The target is human protein NipSnap homolog 3A.

Target sequence: MLVLRSALTRALASRTLAPQMCSSFATGPRQYDGIFYEFRSYYLKPSKMNEFLENFEKNAHLRTAHSELVGYWSVEFGGRMNTVFHIWKYDNFAHRTEVRKALAKDKEWQEQFLIPNLALIDKQESEITYLVPWCKLEKPPKEGVYELATFQMKPGGPALWGDAFKRAVHAHVNLGYTKLVGVFHTEYGALNRVHVLWWNESADSRAAGRHKSHEDPRVVAAVRESVNYLVSQQNMLLIPTSFSPLK

Starting binder sequence: GRSLRLDVDGAEPEAAPIVHDYWSRLSREQQREHLRALFDVSDSVDEDAVDADIDAFLEHLRQGRVNGFEPRR

Modelled complex:
């Protein structure tokens, strides 16, 4: 009886609340190949940004020998000042564990970069995400600027809002002013959070395309559909570093 | 805070011997400079207090610990 199962679920929820979706996997999205993306933010001390970036550029090969860098950006707008944002790909959690142990034992990496530069960082944050199953990580056609649009969604996960969200993303893509790089949903971090990584030729071209998108009926309809699941959103403008694989 | 936050990057216990060796090869003056920078220790904190924190940090590393050190000052 559906009523009986619903009553039991509500009884358990009265103590934990997010019981329908109390874990990131309560709605059931499966990791289809184990691959995940770690989002990292470093908040650099004032006046230390250029020193940090120069030192990392010189030593980046020591780090990327261990795992795949997806992209590395400075945060230009919409985030804290003196911030870098970078994304790393892992095959699975065991792989990440092995990479971190290997880095810990890598004397060259430790001595040439990490130990002398750790003091330049004020704060570090990380988040584990999965690429949504309908998305393929795409390299843009040329160098440009990036946008990380972050959406805090209501509890229920991709099973609840995924199709509406997908339609909204595709409506923007179909206008042609922006390119979708990838869509990621959070596994460890703020749950029910989705990140959309966009590429644009320039900040000005993005601004023009965004203005035009507000008038497009298909975009307006898709946004109206998806807004019912949305709690809040934030956008950051990201400028790729010279050593970023995504430029 | 003031604690060393290596648990996000580079905090694995396996790094402790390398970090300890690196710091041990620095002069005391270099150790003071690094400690003040790493833990945001004010210039107003005297050198005796910084030296005590350096010694405590080196002991923390010798015990195979990297994360969680807090200067007493």
């Amino acid at each position: 009886m559906l009523v009986l199962r619903s009553a039991l679920t509500r009884a358990l929820a009265s103590r934990t609340l997010a019981p329908q979706m109390c874990s990131s996997f309560a709605t059931g999205p499966r990791q289809y190949d184990g691959i995940f993306y770690e989002f990292r933010s470093y908040y650099l001390k004032p006046s230390k940004m250029n020193e940090f970036l120069e030192n990392f550029e010189k030593n980046a090969h020591l780090r990327t020998a261990h795992s795949e860098l997806v992209g590395y950006w400075s945060v230009e707008f919409g985030g804290r000042m003196n911030t870098v944002f970078h994304i790393w790909k892992y095959d699975n959690f065991a792989h990440r564990t092995e990479v971190r142990k290997a880095l810990a034992k890598d004397k060259e990496w430790q001595e040439q970069f990490l130990i002398p530069n750790l003091a330049l960082i004020d704060k570090q944050e990380s988040e584990i995400t999965y690429l949504v199953p309908w998305c393929k990580l795409e390299k843009p056609p040329k160098e440009g600027v990036y946008e990380l649009a972050t959406f805090q969604m209501k509890p229920g996960g991709p099973a609840l809002w995924g199709d509406a969200f997908k339609r909204a993303v595709h409506a923007h893509v179909n206008l042609g002013y922006t390119k979708l790089v990838g869509v990621f949903h959070t596994e460890y971090g703020a749950l029910n959070r989705v990140h959309v990584l966009w590429w644009n030729e320039s900040a000005d071209s993005r601004a023009a395309g965004r203005h035009k998108s507000h008038e497009d009926p298909r975009v307006v309809a898709a946004v109206r559909e998806s807004v019912n699941y949305l709690v809040s959103q934030q956008n950051m403008l990201l400028i790729p570093t010279s050593f970023s694989p995504l430029k | 805070g003031r604690s060393l936050r290596l648990d996000v990057d580079g905090a694995e216990p396996e790094a402790a011997p390398i970090v300890h060796d690196y710091w041990s090869r620095l002069s005391r003056e270099q150790q003071r400079e690094h400690l003040r920078a790493l833990f945001d220790v004010s210039d107003s904190v005297d050198e005796d207090a910084v030296d005590a924190d350096i010694d405590a940090f080196l002991e923390h590393l010798r015990q195979g610990r990297v994360n969680g050190f807090e200067p007493r000052r």

All structures and outcomes described here were computed, and none was measured in an experiment.

## Candidate 1

The combination p.Asp7Trp + p.Asp9Asn + p.Asp40Ser was strongly disfavored by the calculation, leaving the starting design as the incumbent. All three edits removed negative charge from binder loops. Asp9 had formed a salt bridge with target Arg40 and a hydrogen bond with target Tyr42, while Asp40 had paired with target Lys45 and Asp7 had grazed target Arg100. The edited binder could not be placed reliably, perhaps because of the lost charge pairs or the bulky tryptophan.

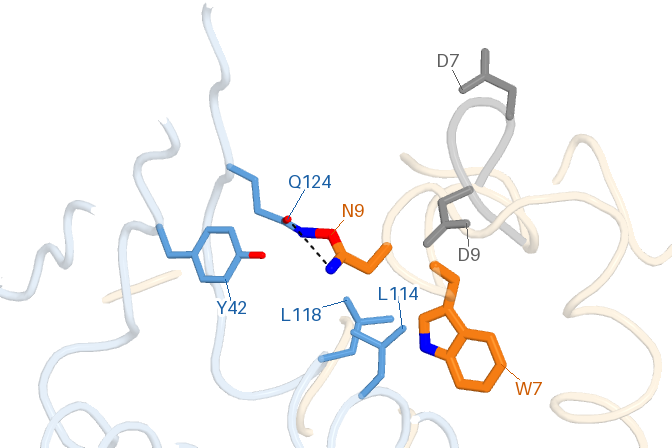
The edits p.Asp9Asn + p.Asp7Trp with target Tyr42, Leu114, Leu118 and Gln124, the old binder overlaid on the new pose (old side chains gray, new ones orange, target residues blue). In every panel, a dashed line is a polar contact in that particular model; the text counts only contacts that most of the models share.

## Candidate 2

In the binder's first helix, p.Glu14Tyr + p.Ile18Tyr + p.Arg25Ser was predicted to be very harmful. Binder Glu14 had rested on target Lys105, and Ile18 on target Lys105, Lys107 and Gln110, while Arg25 had made a salt bridge with target Glu111. No dependable pose remained. Two large rings may fit this surface poorly, and serine cannot replace arginine's charge.

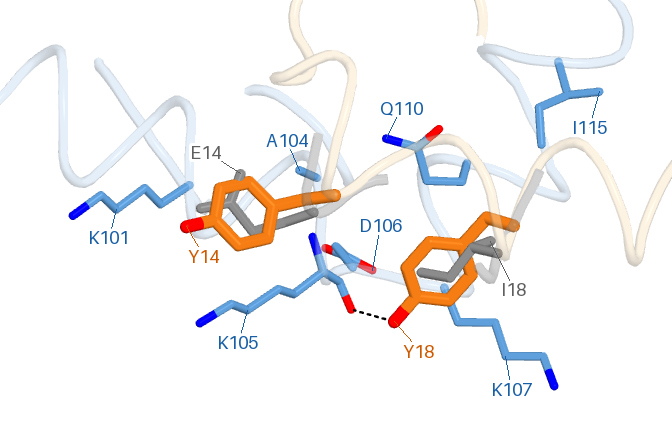
The edits p.Ile18Tyr + p.Glu14Tyr with target residues including Lys105, Lys107 and Gln110.

## Candidate 3

The calculation disfavored p.Arg5Asp + p.Asp40Gly + p.Ala49Asp. Binder loop position 5 still only brushed target Gln124, and position 49, in the third helix, had no stable contact in either form. Glycine at position 40 gave up the salt bridge to target Lys45 but also removed a like charge near target Asp122. The lost bridge is a plausible cause, though the edits were not separated.

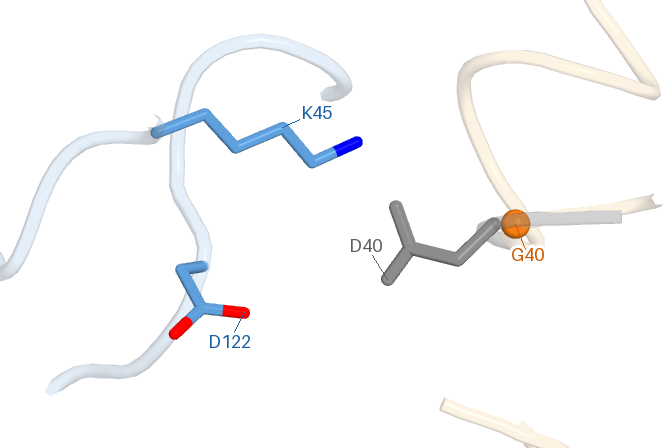
The edit p.Asp40Gly with target Lys45 and Asp122.

## Candidate 4

Together, p.Val8Asp + p.Gly10Lys + p.Glu14Trp were predicted to do considerable harm. In the binder, Val8 had touched target Gln124 and made a backbone hydrogen bond with target Arg100, Gly10 had skimmed target Arg100 and Leu114, and Glu14 had leaned on target Lys105. With two new loop charges and a large ring on the helix, the modelled complex was too uncertain to reveal which mattered.

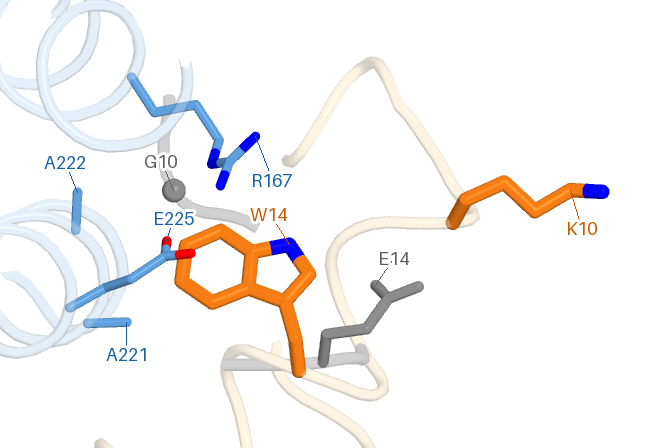
The edits p.Glu14Trp + p.Gly10Lys with target Arg167, Ala221, Ala222 and Glu225, the old binder overlaid on the new pose.

## Candidate 5

The single edit p.Val19Met was predicted to be harmless but offered no gain, so it was not kept. Methionine, longer and more flexible than valine, met the same target residue, Ile115, from the first helix. Elsewhere, binder Asp7 gained polar contacts with target Arg40 and Arg100 as Asp9 lost its hydrogen bond to target Tyr42, possibly an even trade.

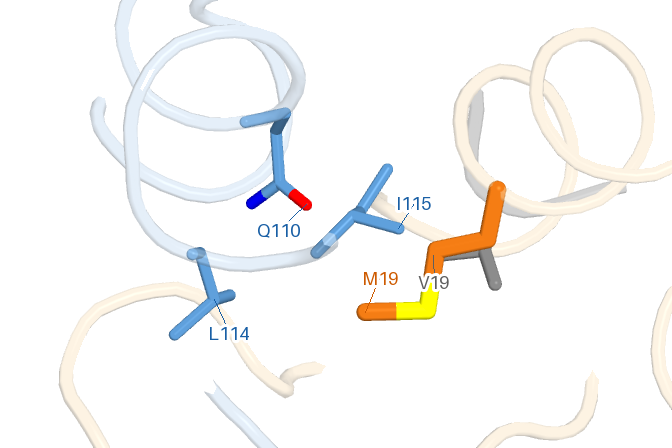
The edit p.Val19Met with target Gln110, Leu114 and Ile115.

## Candidate 6

The calculation rated p.Val8Asp + p.Gly10Tyr + p.Ala37Asp about level with the incumbent, which stayed. Binder positions 8 and 37 (the latter in the second helix) retained their backbone hydrogen bonds with target Arg100 and Lys45, respectively. Position 8 lost its contact with target Gln124, while the new tyrosine reached target Leu114, Ile115 and Leu118. Covering that hydrophobic patch may have offset a cost from the aspartates.

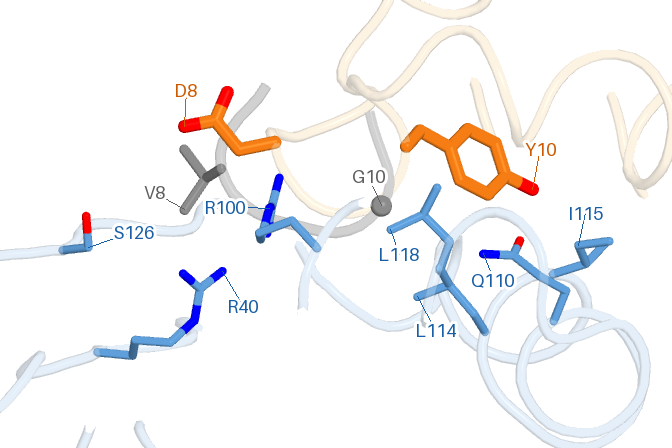
The edits p.Val8Asp + p.Gly10Tyr with target residues including Arg100, Leu114, Ile115 and Leu118.

## Candidate 7

On its own, p.Ala15His was heavily disfavored by the calculation. Binder Ala15, in the first helix, had sat against target Ala104, and with histidine there no credible pose emerged. Two alanines let helices approach closely, so the ring probably needed more room than was available.

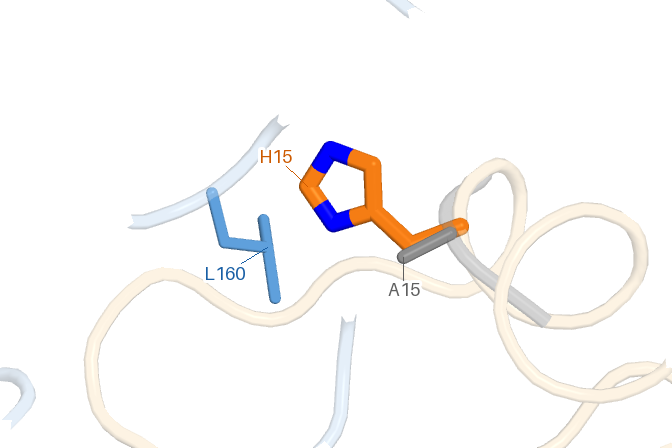
The edit p.Ala15His with target Leu160, the old binder overlaid on the new pose.

## Candidate 8

The edit p.Val19Phe was predicted to be neutral and was not carried forward. Valine had reached only target Ile115, whereas the ring also touched target Leu114 and Leu118. The binder's loop gained polar contacts but lost its hydrogen bond to target Tyr42, and binder Glu14 left target Lys105. Wider coverage at one position need not improve the whole interface.

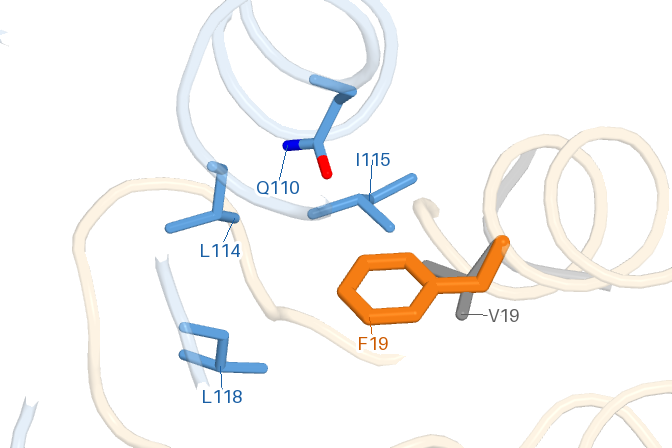
The edit p.Val19Phe with target Gln110, Leu114, Ile115 and Leu118.

## Candidate 9

Lengthening a loop side chain with p.Val8Leu was predicted to be harmful. Leucine lost valine's backbone hydrogen bond with target Arg100 and its packing against target Gln124, making only glancing contact with target Arg100 and Ala104. Binder Asp7 now paired with target Arg96 but approached the like charge of target Glu38. Even this conservative edit seems to have unsettled the loop.

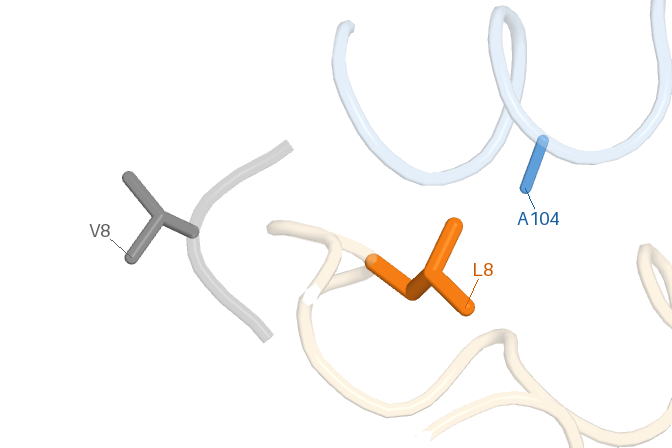
The edit p.Val8Leu with target Ala104, the old binder overlaid on the new pose.

## Candidate 10

The edit p.Ala15Leu was disfavored by the calculation. Leucine still met target Ala104 and also reached target Gln110, but the binder shifted, and its Glu12 stopped packing against target Arg100. Taken with the histidine result, this suggests that binder position 15 has little space to spare.

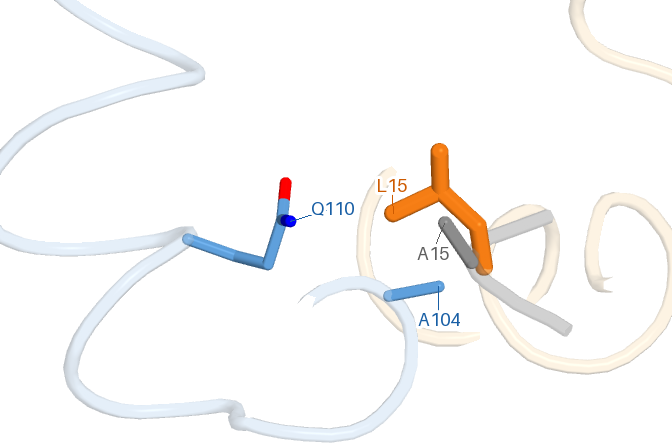
The edit p.Ala15Leu with target Ala104 and Gln110.

## Candidate 11

The loop edits p.Leu6Phe + p.Asp40Gly + p.Glu70Asp made little predicted difference, and the incumbent stood. Phenylalanine lay against target Leu118 as leucine had, and binder position 70 still made no lasting contact. Glycine again gave up the bridge to target Lys45, a loss perhaps balanced by new backbone hydrogen bonds from binder Asp7 and Val8 to target Arg40 and Gln124.

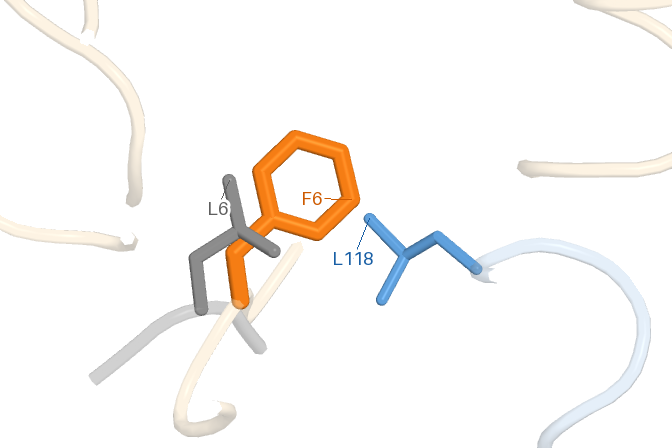
The edit p.Leu6Phe with target Leu118.

## Candidate 12

The calculation favored p.Ala11Leu, and this candidate became the incumbent. Alanine in the binder loop had scarcely reached target Arg100, whereas leucine settled against target Leu114 and Leu118. Burying these nonpolar side chains together probably supplied the benefit. The loop's other contacts changed too: binder Arg2 gained a hydrogen bond to the backbone of target Ile121, while binder Leu6 left target Leu118 and Asp9 lost its bond to target Tyr42.

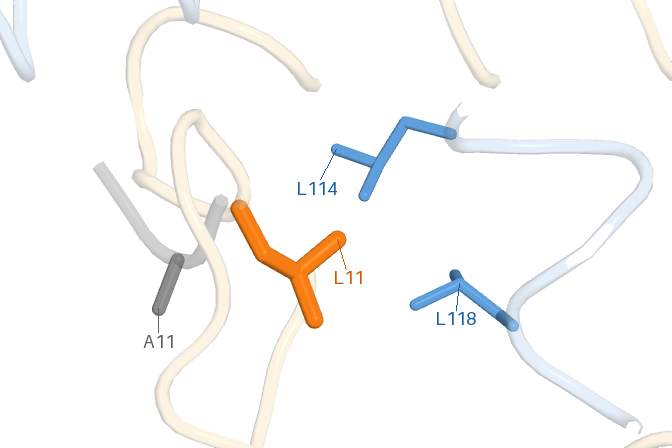
The edit p.Ala11Leu with target Leu114 and Leu118.

## Candidate 13

Against the new incumbent, p.Leu6Val + p.Asp9Trp + p.Ala15Met was predicted to be severely harmful. Binder Asp9 had by now formed salt bridges with target Arg63 and Arg100, which tryptophan cannot make. The other edits shortened binder Leu6, which had touched target Ile121, and enlarged the residue facing target Ala104. No trustworthy pose was found, and both lost charge and crowding are reasonable suspects.

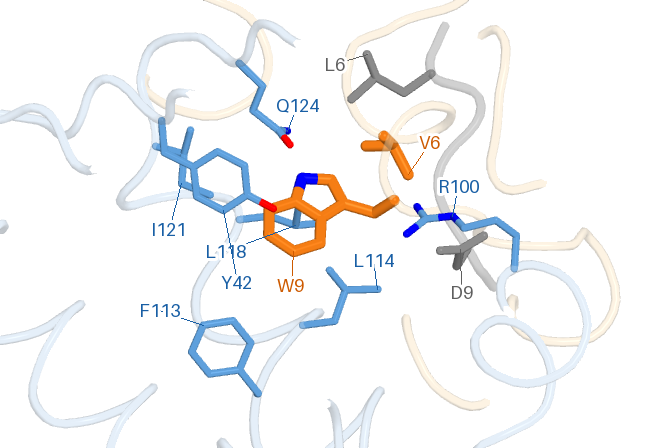
The edits p.Asp9Trp + p.Leu6Val with target residues including Tyr42, Arg100 and Ile121, the old binder overlaid on the new pose.

## Candidate 14

Near the binder's amino terminus, p.Arg2Ile was disfavored by the calculation. Arginine had hydrogen-bonded to the backbone of target Ile121 and Asp122, despite lying near the positive target Lys45. Isoleucine, whose side chain cannot donate hydrogen bonds, found no stable partner. Those bonds may have been worth more than the repulsion cost.

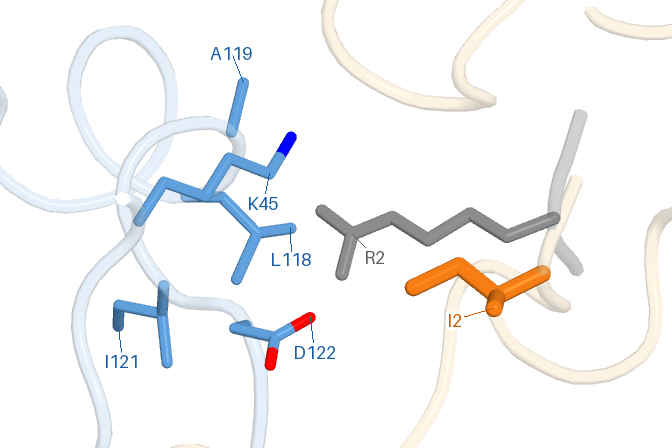
The edit p.Arg2Ile with target residues including Lys45, Ile121 and Asp122.

## Candidate 15

Tried alone, p.Asp40Gly was predicted to be harmful. The salt bridge to target Lys45 disappeared, and binder Arg2 exchanged its hydrogen bonds to the target backbone for a salt bridge with target Asp122. The aspartate thus appears useful in this incumbent, although the neutral result of candidate 11 suggests that its value depends on the surrounding sequence.

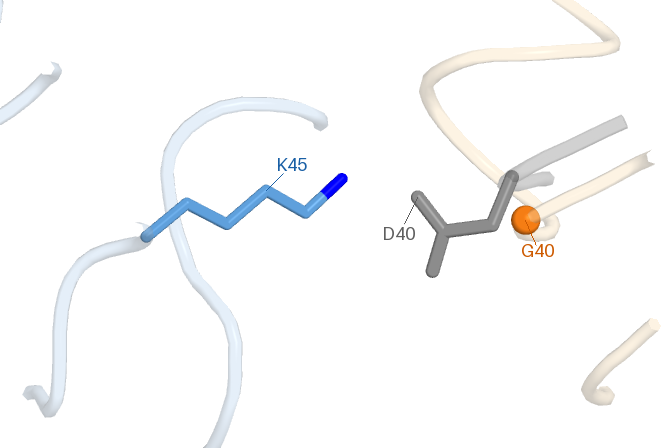
The edit p.Asp40Gly with target Lys45.

## Candidate 16

The edit p.Leu11Phe was slightly favored by the calculation and was carried forward. The ring kept leucine's partners, target Leu114 and Leu118. Binder Leu6 and Val8 also closed onto target Leu118, although Val8 lost its backbone hydrogen bond with target Arg100. Fuller burial of the hydrophobic patch may explain the small gain.

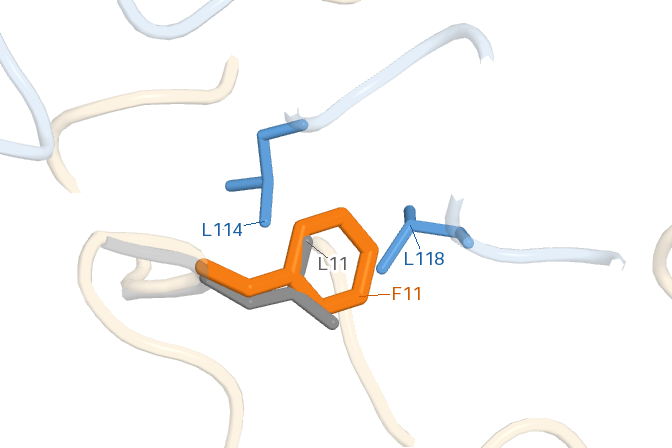
The edit p.Leu11Phe with target Leu114 and Leu118.

## Candidate 17

The combination p.Arg5Asp + p.Val19Met + p.Asp21Glu was predicted to be helpful and became the incumbent. In the first helix, binder Asp21 had sat near the like charge of target Glu111; the longer glutamate instead lightly touched target Lys107. Methionine preserved the contact with target Ile115, and binder loop position 5 had no stable partner before or after. Reduced repulsion is a plausible explanation, but no single edit can be given the credit.

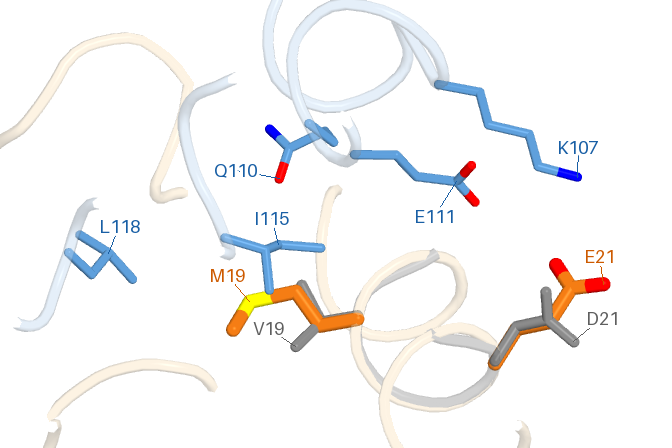
The edits p.Val19Met + p.Asp21Glu with target residues including Lys107, Glu111 and Ile115.

## The final design

Candidate 17 was the best overall, strongly favored by the calculation over the starting binder. It carried p.Arg5Asp + p.Ala11Phe + p.Val19Met + p.Asp21Glu.

Final binder sequence: GRSLDLDVDGFEPEAAPIMHEYWSRLSREQQREHLRALFDVSDSVDEDAVDADIDAFLEHLRQGRVNGFEPRR

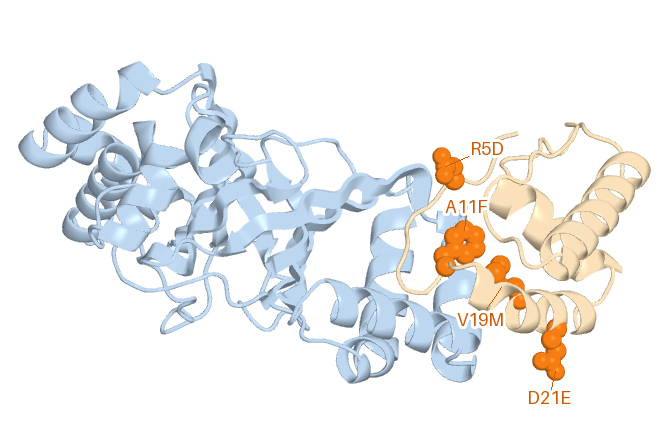
The whole final complex, with the target pale blue, the binder pale orange and the side chains that differ from the start as orange spheres.

## What this target wants

The predictions favor a binder that covers the hydrophobic patch at target Leu114, Ile115 and Leu118. The clearest evidence is at binder position 11, where leucine improved on alanine and phenylalanine added a little more. Binder Leu6, Val8, Met19, Tyr22 and Leu38 completed the modelled cover, and position 19 accepted valine, methionine or phenylalanine.

Around the patch, the favored design offered complementary polar groups: binder Asp7, Asp9 and Glu12 for the target's Arg40, Arg63 and Arg100, Asp40 for target Lys45, Arg25 for target Glu111, and Arg2 for the backbone of target Ile121 and Asp122. Of these binder residues, only Arg2 and Asp40 were tested singly.

The predictions also favor keeping a small alanine at binder position 15, and valine over leucine at position 8. They argue against stripping the loops of their acidic residues or replacing Arg2 with a nonpolar side chain. Large rings at binder positions 7, 9, 14 and 18 deserve caution too, although they were tried only alongside other edits.